The target was a nucleotidyltransferase domain-containing protein from Thiohalorhabdus denitrificans.

Target sequence: MVRTIASSPGQPIPERVQEVALLAAAAVREELGPGARVVWFGSWPRGQARPRSDLDLGVERDPAISPGELAKARERLEDLPTLYSVDLVDLGEAGPTLREEVEREGMAL

Starting nanobody, numbered sequentially along the chain: QVQLVESGGGLVQVGGSLRLSCVVSGSISSNDLMGWYRQAPGKRREMVADITYSGLKLYAGSVKGRFTISRDNAKKTSYLQMNNVKPEDTGVYYCRLVSGGDYWGQGTQVTVSS

Computed backbone of the complex, before any changes:
Amino acid sequence: MVRTIASSPGQPIPERVQEVALLAAAAVREELGPGARVVWFGSWPRGQARPRSDLDLGVERDPAISPGELAKARERLEDLPTLYSVDLVDLGEAGPTLREEVEREGMAL
Amino acid sequence: QVQLVESGGGLVQVGGSLRLSCVVSGSISSNDLMGWYRQAPGKRREMVADITYSGLKLYAGSVKGRFTISRDNAKKTSYLQMNNVKPEDTGVYYCRLVSGGDYWGQGTQVTVSS
Repeated sequence: MVRTIASSPGQPIPERVQEVALLAAAAVREELGPGARVVWFGSWPRGQARPRSDLDLGVERDPAISPGELAKARERLEDLPTLYSVDLVDLGEAGPTLREEVEREGMAL
Repeated sequence: QVQLVESGGGLVQVGGSLRLSCVVSGSISSNDLMGWYRQAPGKRREMVADITYSGLKLYAGSVKGRFTISRDNAKKTSYLQMNNVKPEDTGVYYCRLVSGGDYWGQGTQVTVSS
């Protein structure tokens, strides 16, 4: 049960980074369809990010994301109008530790 | 309570132009995303364009160069300028707001005729 950006007061992620995260999730959904669930995890949602930290996004979908679809989504993220790097992880392929981290600390996008 | 009201849909000839508007009745903030989606008969709803509070934009490849998304934060309104429309642009256009929740309008029909 992940939280959303608006439901996380008192952990001020810079406005620019929040906008990049939202736009990145939209780009992922363009490639994978509106049914793709996108979650922001890692150092930014944990409040441990440095100013240049990458954004880590997890995605899952039913039916499962094919390797070709994932590659296209990653290519789309490289073309975003931002200097931040956005890493994309297929949560359907993730181990239990990462899935538990996402459920505990992730922000739904 | 957040409500989204679309306007501007209708009939447009191939090659023509149409402008859609979406007014948000509620708070908007610097961490929201406004967007336009569409659904053609027999197809899935697809993203058309998204715009952040500060004006960063994303377009579907099929509309890039022909459609322009913009927003007026003082009026809590997003706009979709549709130029050089094609028959495949026919569908119901939904405005979307991502702002602590996921909000959709009821949709406005756009029909492209020859």

All structures and binding effects described here were computed, not measured, and should be read as predictions.

## Variant 1: positions 30 and 54

The binder's Ser30 was changed to Arg and Ser54 to Tyr. Ser30 had rested against target Glu15, while Ser54 hydrogen-bonded to target Glu19 through both backbone and side chain. The pair was predicted to be severely damaging. The variant could not be placed reliably on the target, perhaps because tyrosine could not reproduce serine's close fit to Glu19.

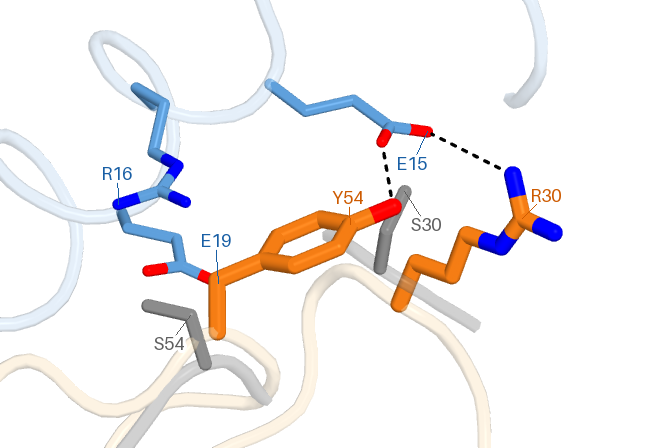
Ser54 to Tyr and Ser30 to Arg, with old side chains gray, new ones orange, and target Glu15, Arg16 and Glu19 blue. Each close-up shows one of several predicted models, with close polar atoms joined by dashes; only those that persist from model to model count as bonds in the text.

## Variant 2: positions 31, 33 and 58

This variant combined Asn31 to Thr, Leu33 to Ile and Leu58 to Phe. Asn31 had hydrogen-bonded to target Gln18, Leu33 met target Leu22, and Leu58 lay across target Leu23, Ala26 and Ala27. It came out far behind in the prediction. Its position was uncertain, but a rigid ring may have fitted the target helix less well than leucine.

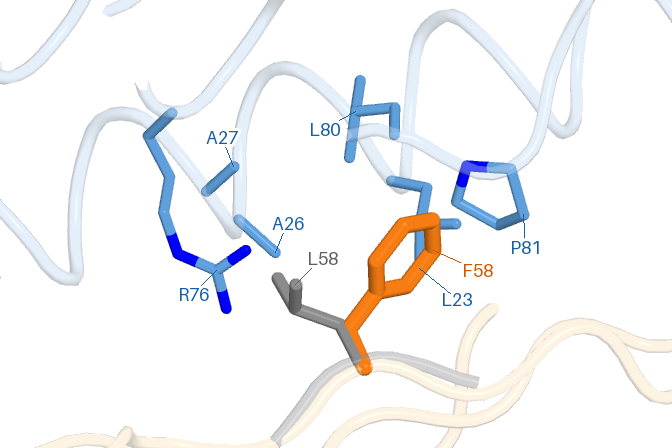
Leu58 to Phe, overlaid on the earlier pose near target Leu23, Ala26 and Ala27.

## Variant 3: positions 58, 98 and 100

The substitutions were Leu58 to His, Val98 to Tyr and Gly100 to Ser. Leu58 had covered that nonpolar patch, Val98 lacked a steady partner, and Gly100 grazed target Ala6. Much weaker binding was predicted. No dependable complex emerged, possibly because polar histidine suited the patch poorly.

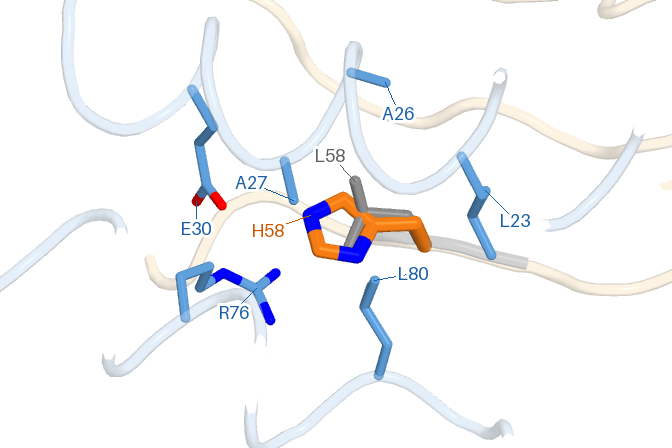
Leu58 to His, overlaid on the earlier pose near target Leu23, Ala26 and Ala27.

## Variant 4: positions 30 and 52

Next came Ser30 to Asn and Thr52 to Asn. Ser30 had contacted target Glu15, while Thr52 hydrogen-bonded to target Glu19 and nestled against it and Leu23. The changes were predicted to impair binding greatly. The new contacts could not be established. Threonine offers both a hydroxyl and a methyl group, and an amide probably could not serve both roles.

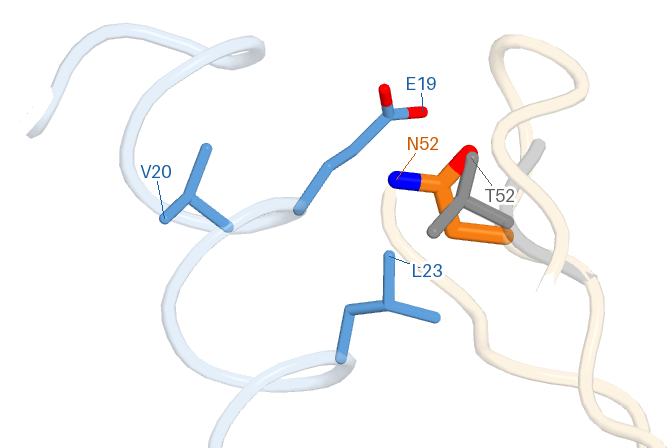
Thr52 to Asn, overlaid on the earlier pose near target Glu19, Val20 and Leu23.

## Variant 5: positions 99 and 100

In CDR3, Ser99 to His and Gly100 to Phe replaced residues that only brushed target Ala6. The variant came out behind in the prediction. Phe100 settled against Ala6 and His99 found no lasting partner, so the contacts did not clearly explain the loss.

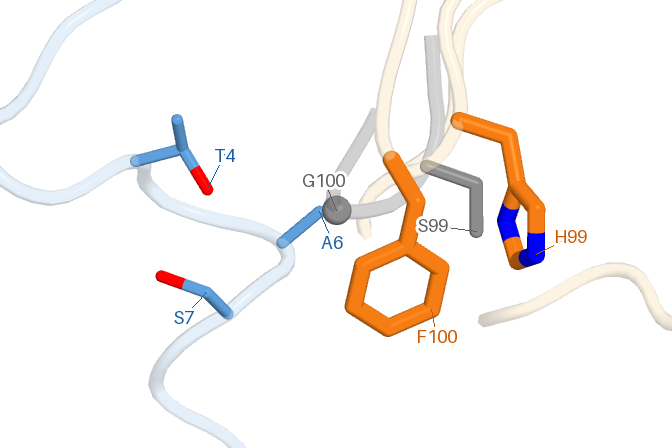
Gly100 to Phe and Ser99 to His near target Thr4, Ala6 and Ser7.

## Variant 6: positions 56, 58 and 99

Leu56 to Gly accompanied Leu58 to Glu and Ser99 to Gly. Leu56 had skimmed target Glu19, Leu23 and Pro81, Leu58 covered the nonpolar patch, and Ser99 grazed target Ala6. The set was predicted to be highly damaging. No reliable arrangement was found, plausibly because burying a carboxylate against nonpolar side chains is costly.

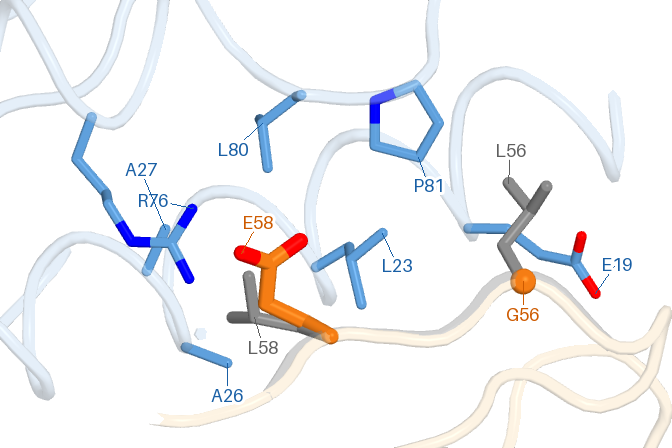
Leu58 to Glu and Leu56 to Gly, overlaid on the earlier pose near target Leu23, Ala26, Ala27 and Pro81.

## Variant 7: positions 33 and 52

Leu33 to Tyr altered a partner of target Leu22, and Thr52 to Arg a partner of target Glu19 and Leu23. This variant was predicted to bind far more weakly. Its placement was unresolved, though the larger side chains may have crowded the target helix.

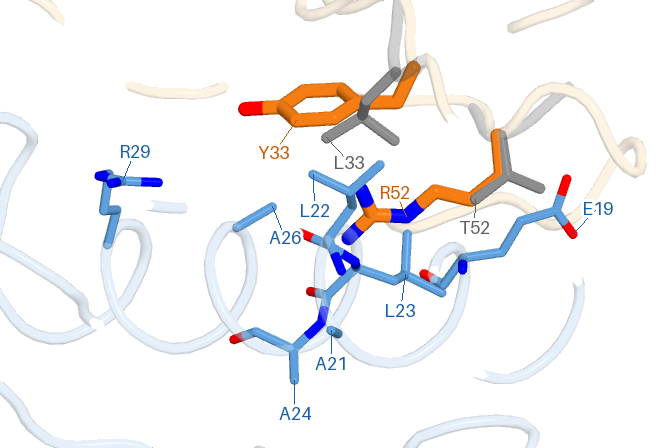
Thr52 to Arg and Leu33 to Tyr, overlaid on the earlier pose near target Glu19, Leu22 and Leu23.

## Variant 8: positions 33 and 57

Leu33 to Met was paired with Lys57 to Val. Leu33 had leaned on target Leu22, whereas Lys57 lightly touched target Leu23 and Pro81. The pair was predicted to be advantageous, and this variant replaced the starting nanobody as the working design. Met33 reached both Leu22 and Leu23 of the target, while Val57 stayed peripheral. Methionine's flexible, nonpolar chain was the likelier contributor, although neither substitution was tested alone.

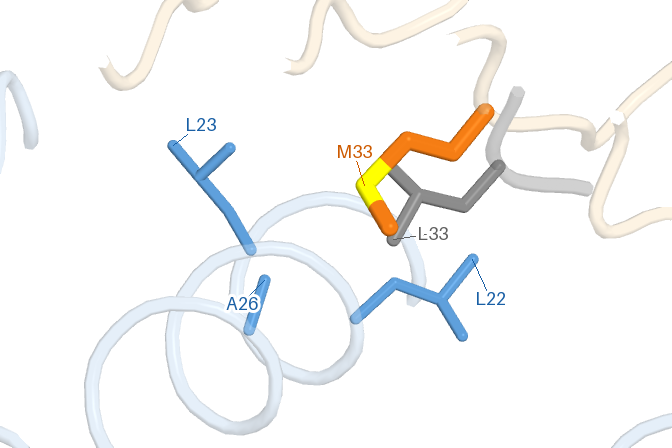
Leu33 to Met near target Leu22, Leu23 and Ala26.

## Variant 9: positions 32 and 102

Asp32 to Leu and Asp102 to Glu changed residues with no persistent target contact. They were predicted to improve binding greatly, and both entered the working design. Leu32 lay against target Glu15, Gln18 and Leu22, while Glu102 remained unengaged. Elsewhere, Leu56 gained packing with target Pro81 and Val98 with target Leu22. Asn31 lost its hydrogen bond to target Gln18, and Ser54 and Leu56 lost contacts with target Arg16. The gain probably came from exchanging a charge near acidic Glu15 for a side chain that extended the nonpolar interface.

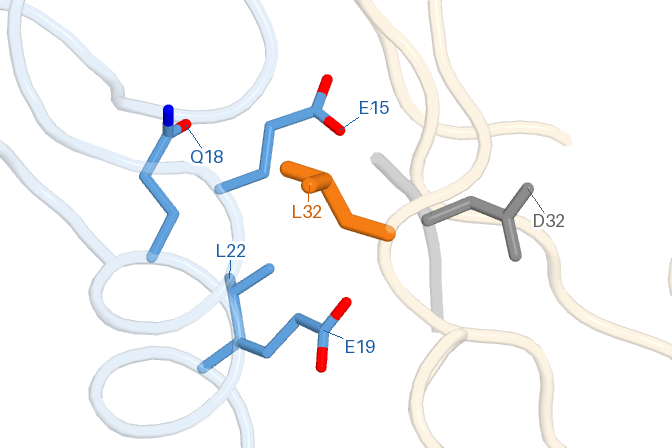
Asp32 to Leu near target Glu15, Gln18, Glu19 and Leu22.

## Variant 10: positions 53, 57 and 58

The substitutions were Tyr53 to Arg, Val57 to Pro and Leu58 to Ser. In the working design, Tyr53 grazed target Glu19, Val57 brushed target Leu23 and Pro81, and Leu58 still covered its patch. The variant fell far behind in the prediction and had no trustworthy placement. Serine was probably too small and polar for the patch, and proline may have distorted the backbone.

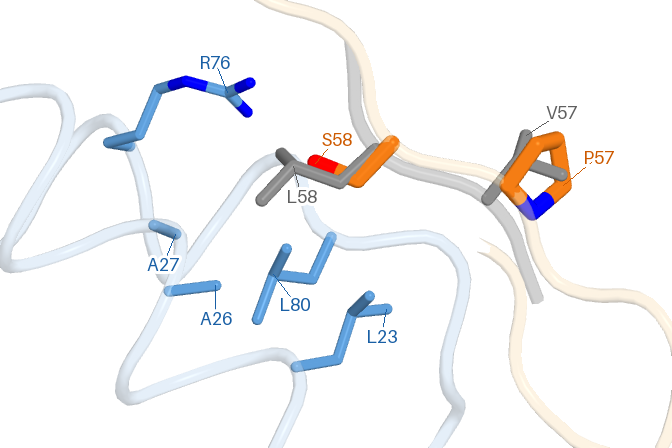
Leu58 to Ser and Val57 to Pro, overlaid on the earlier pose near target Leu23, Ala26 and Ala27.

## Variant 11: positions 30, 31 and 53

This variant carried Ser30 to Gly, Asn31 to Met and Tyr53 to Lys. Ser30 and Tyr53 had made glancing contact with target Glu15 and Glu19, respectively, and Asn31 had no steady partner. It was predicted to bind more tightly and became the working design. Lys53 formed a salt bridge with target Glu15, while Gly30 stayed marginal and Met31 unengaged. Charge pairing was a plausible cause, though its share could not be separated.

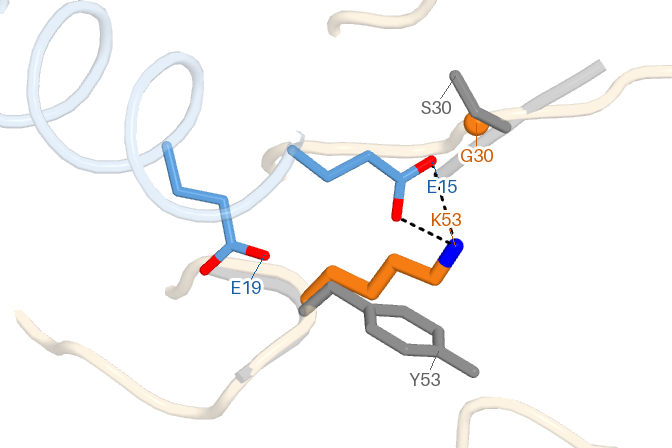
Tyr53 to Lys and Ser30 to Gly near target Glu15 and Glu19.

## Variant 12: positions 54 and 58

Ser54 to Arg replaced a hydrogen-bond partner of target Glu19, and Leu58 to Gln the cover of the nonpolar patch. Together they were predicted to impair binding severely. Arg54 kept the backbone bond, formed a salt bridge with Glu19 and contacted target Arg16. Gln58 met target Leu23 and Ala27 and hydrogen-bonded to the Leu23 backbone, but lost Ala26. The new polar interactions may not have repaid the cost of shedding water.

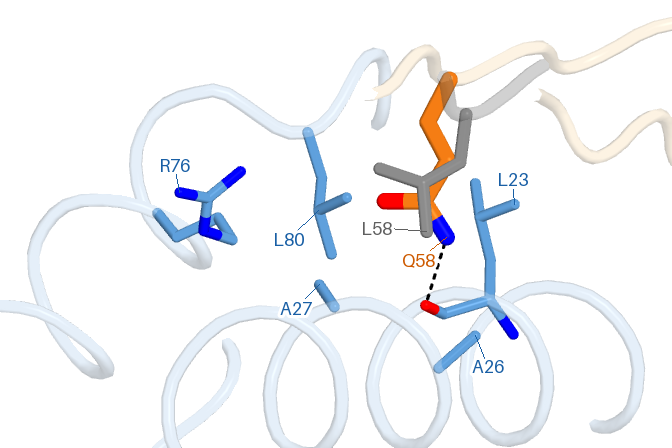
Leu58 to Gln near target Leu23, Ala26 and Ala27.

## Variant 13: positions 59, 98 and 101

Tyr59 to Trp came with Val98 to Leu and Gly101 to Ser. The Tyr59 backbone had hydrogen-bonded to target Arg76, Val98 touched target Leu22, and Gly101 had no stable contact. The variant was predicted to bind more weakly. Both interactions survived and Ser101 added none, leaving the decline unexplained.

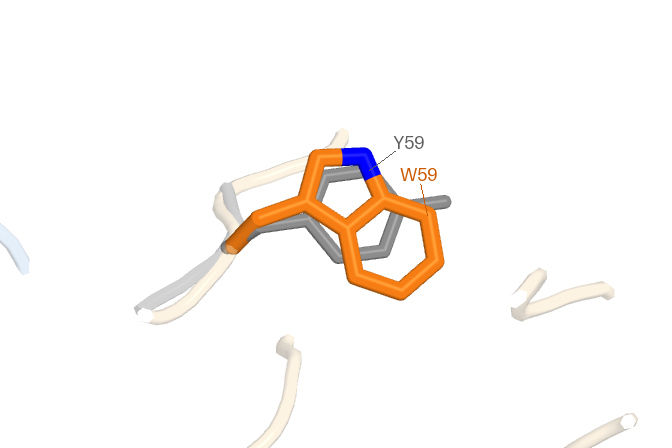
Tyr59 to Trp, with no target residue near enough to be drawn.

## Variant 14: positions 52, 58 and 100

The changes were Thr52 to Lys, Leu58 to Arg and Gly100 to Thr. Thr52 had engaged target Glu19 and Leu23, Leu58 covered the patch, and Gly100 lacked a steady partner. The combination was predicted to be very damaging. The binder shifted, with Lys52 merely grazing target Leu23 and Thr100 target Leu22. Arg58 paired with target Glu30 but approached the positive target Arg76, and binder Asp50 came near the negative Glu30. Although other polar contacts formed, Leu32 and Met33 lost packing, suggesting that the long, charged side chains had displaced the interface.

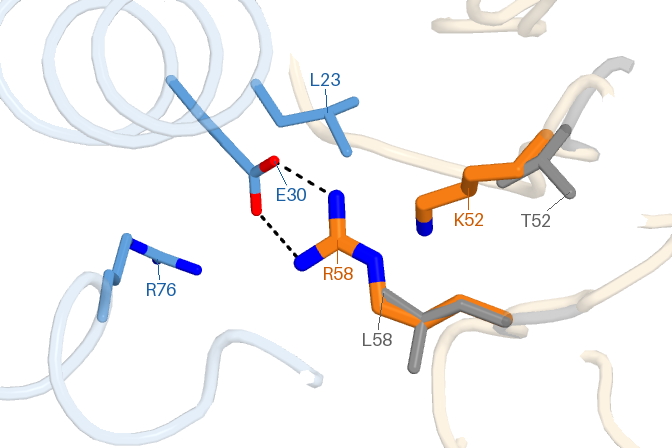
Leu58 to Arg and Thr52 to Lys near target Leu23, Glu30 and Arg76, with the old binder overlaid on the new pose.

## Variant 15: positions 50 and 56

Asp50 to Phe was combined with Leu56 to Ile. Asp50 had skimmed target Leu23 and Ala26, and Leu56 rested on target Leu23 and Pro81. The variant came out far behind in the prediction. Yet Phe50 met Ala26, Ile56 kept both partners, and Gly101 gained a backbone hydrogen bond with target Ala6. These contacts did not account for the result.

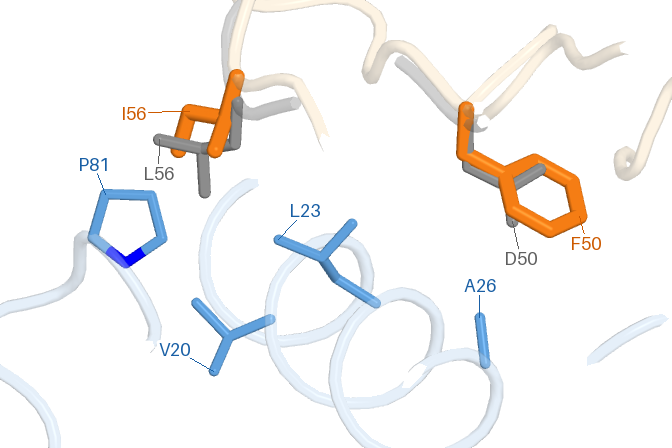
Leu56 to Ile and Asp50 to Phe near target Leu23, Ala26 and Pro81.

## Variant 16: positions 53, 58 and 102

Lys53 to Trp joined Leu58 to Tyr and Glu102 to Tyr. Lys53 had paired with target Glu15, Leu58 covered the patch, and Glu102 was unengaged. Much weaker binding was predicted. Tyr58 spread further and hydrogen-bonded to target Glu30 and Arg76, and Tyr102 reached target Ile5 and Ala6. However, Trp53 only brushed target Glu19, Met33 lost target Leu23, and Tyr59 lost its bond to Arg76. Those losses, with the missing salt bridge, apparently outweighed the added contact.

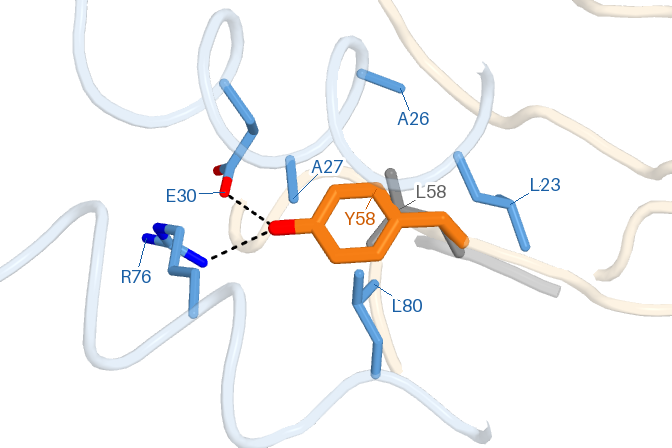
Leu58 to Tyr near target Leu23, Glu30, Arg76 and Leu80.

## The resulting design

Variant 11 was the best overall, with a confidently modelled interface, and was predicted to bind far more tightly than the starting nanobody. It carried Gly30, Met31, Leu32, Met33, Lys53, Val57 and Glu102.

Final sequence: QVQLVESGGGLVQVGGSLRLSCVVSGSISGMLMMGWYRQAPGKRREMVADITKSGLVLYAGSVKGRFTISRDNAKKTSYLQMNNVKPEDTGVYYCRLVSGGEYWGQGTQVTVSS

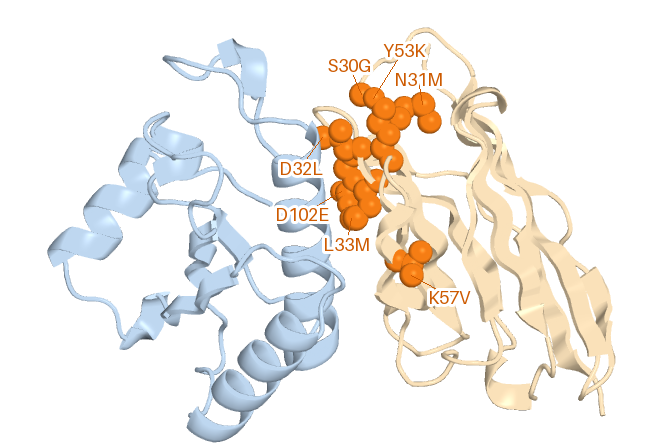
The final complex, with the target pale blue, the binder pale orange and the substituted side chains as orange spheres.

The predictions favored a binder matched to both the acidic and nonpolar parts of one target helix. At the acidic end, compact hydroxyl residues, Thr52 and Ser54, hydrogen-bonded to target Glu19, and positive Lys53 paired with target Glu15. Around target Leu22 and Leu23, the favored side chains were nonpolar and nonaromatic: Leu32, Met33, Leu56, Val98 and Leu58, which also covered target Ala26 and Ala27. Met47 against target Glu30 and the Tyr59 backbone bond to target Arg76 completed the interface.

The predictions disfavored larger residues at binder positions 52 and 54, and aromatic, polar or charged replacements for Leu58, although each was tried only alongside other substitutions. Extra contacts did not compensate when these central interactions were disturbed.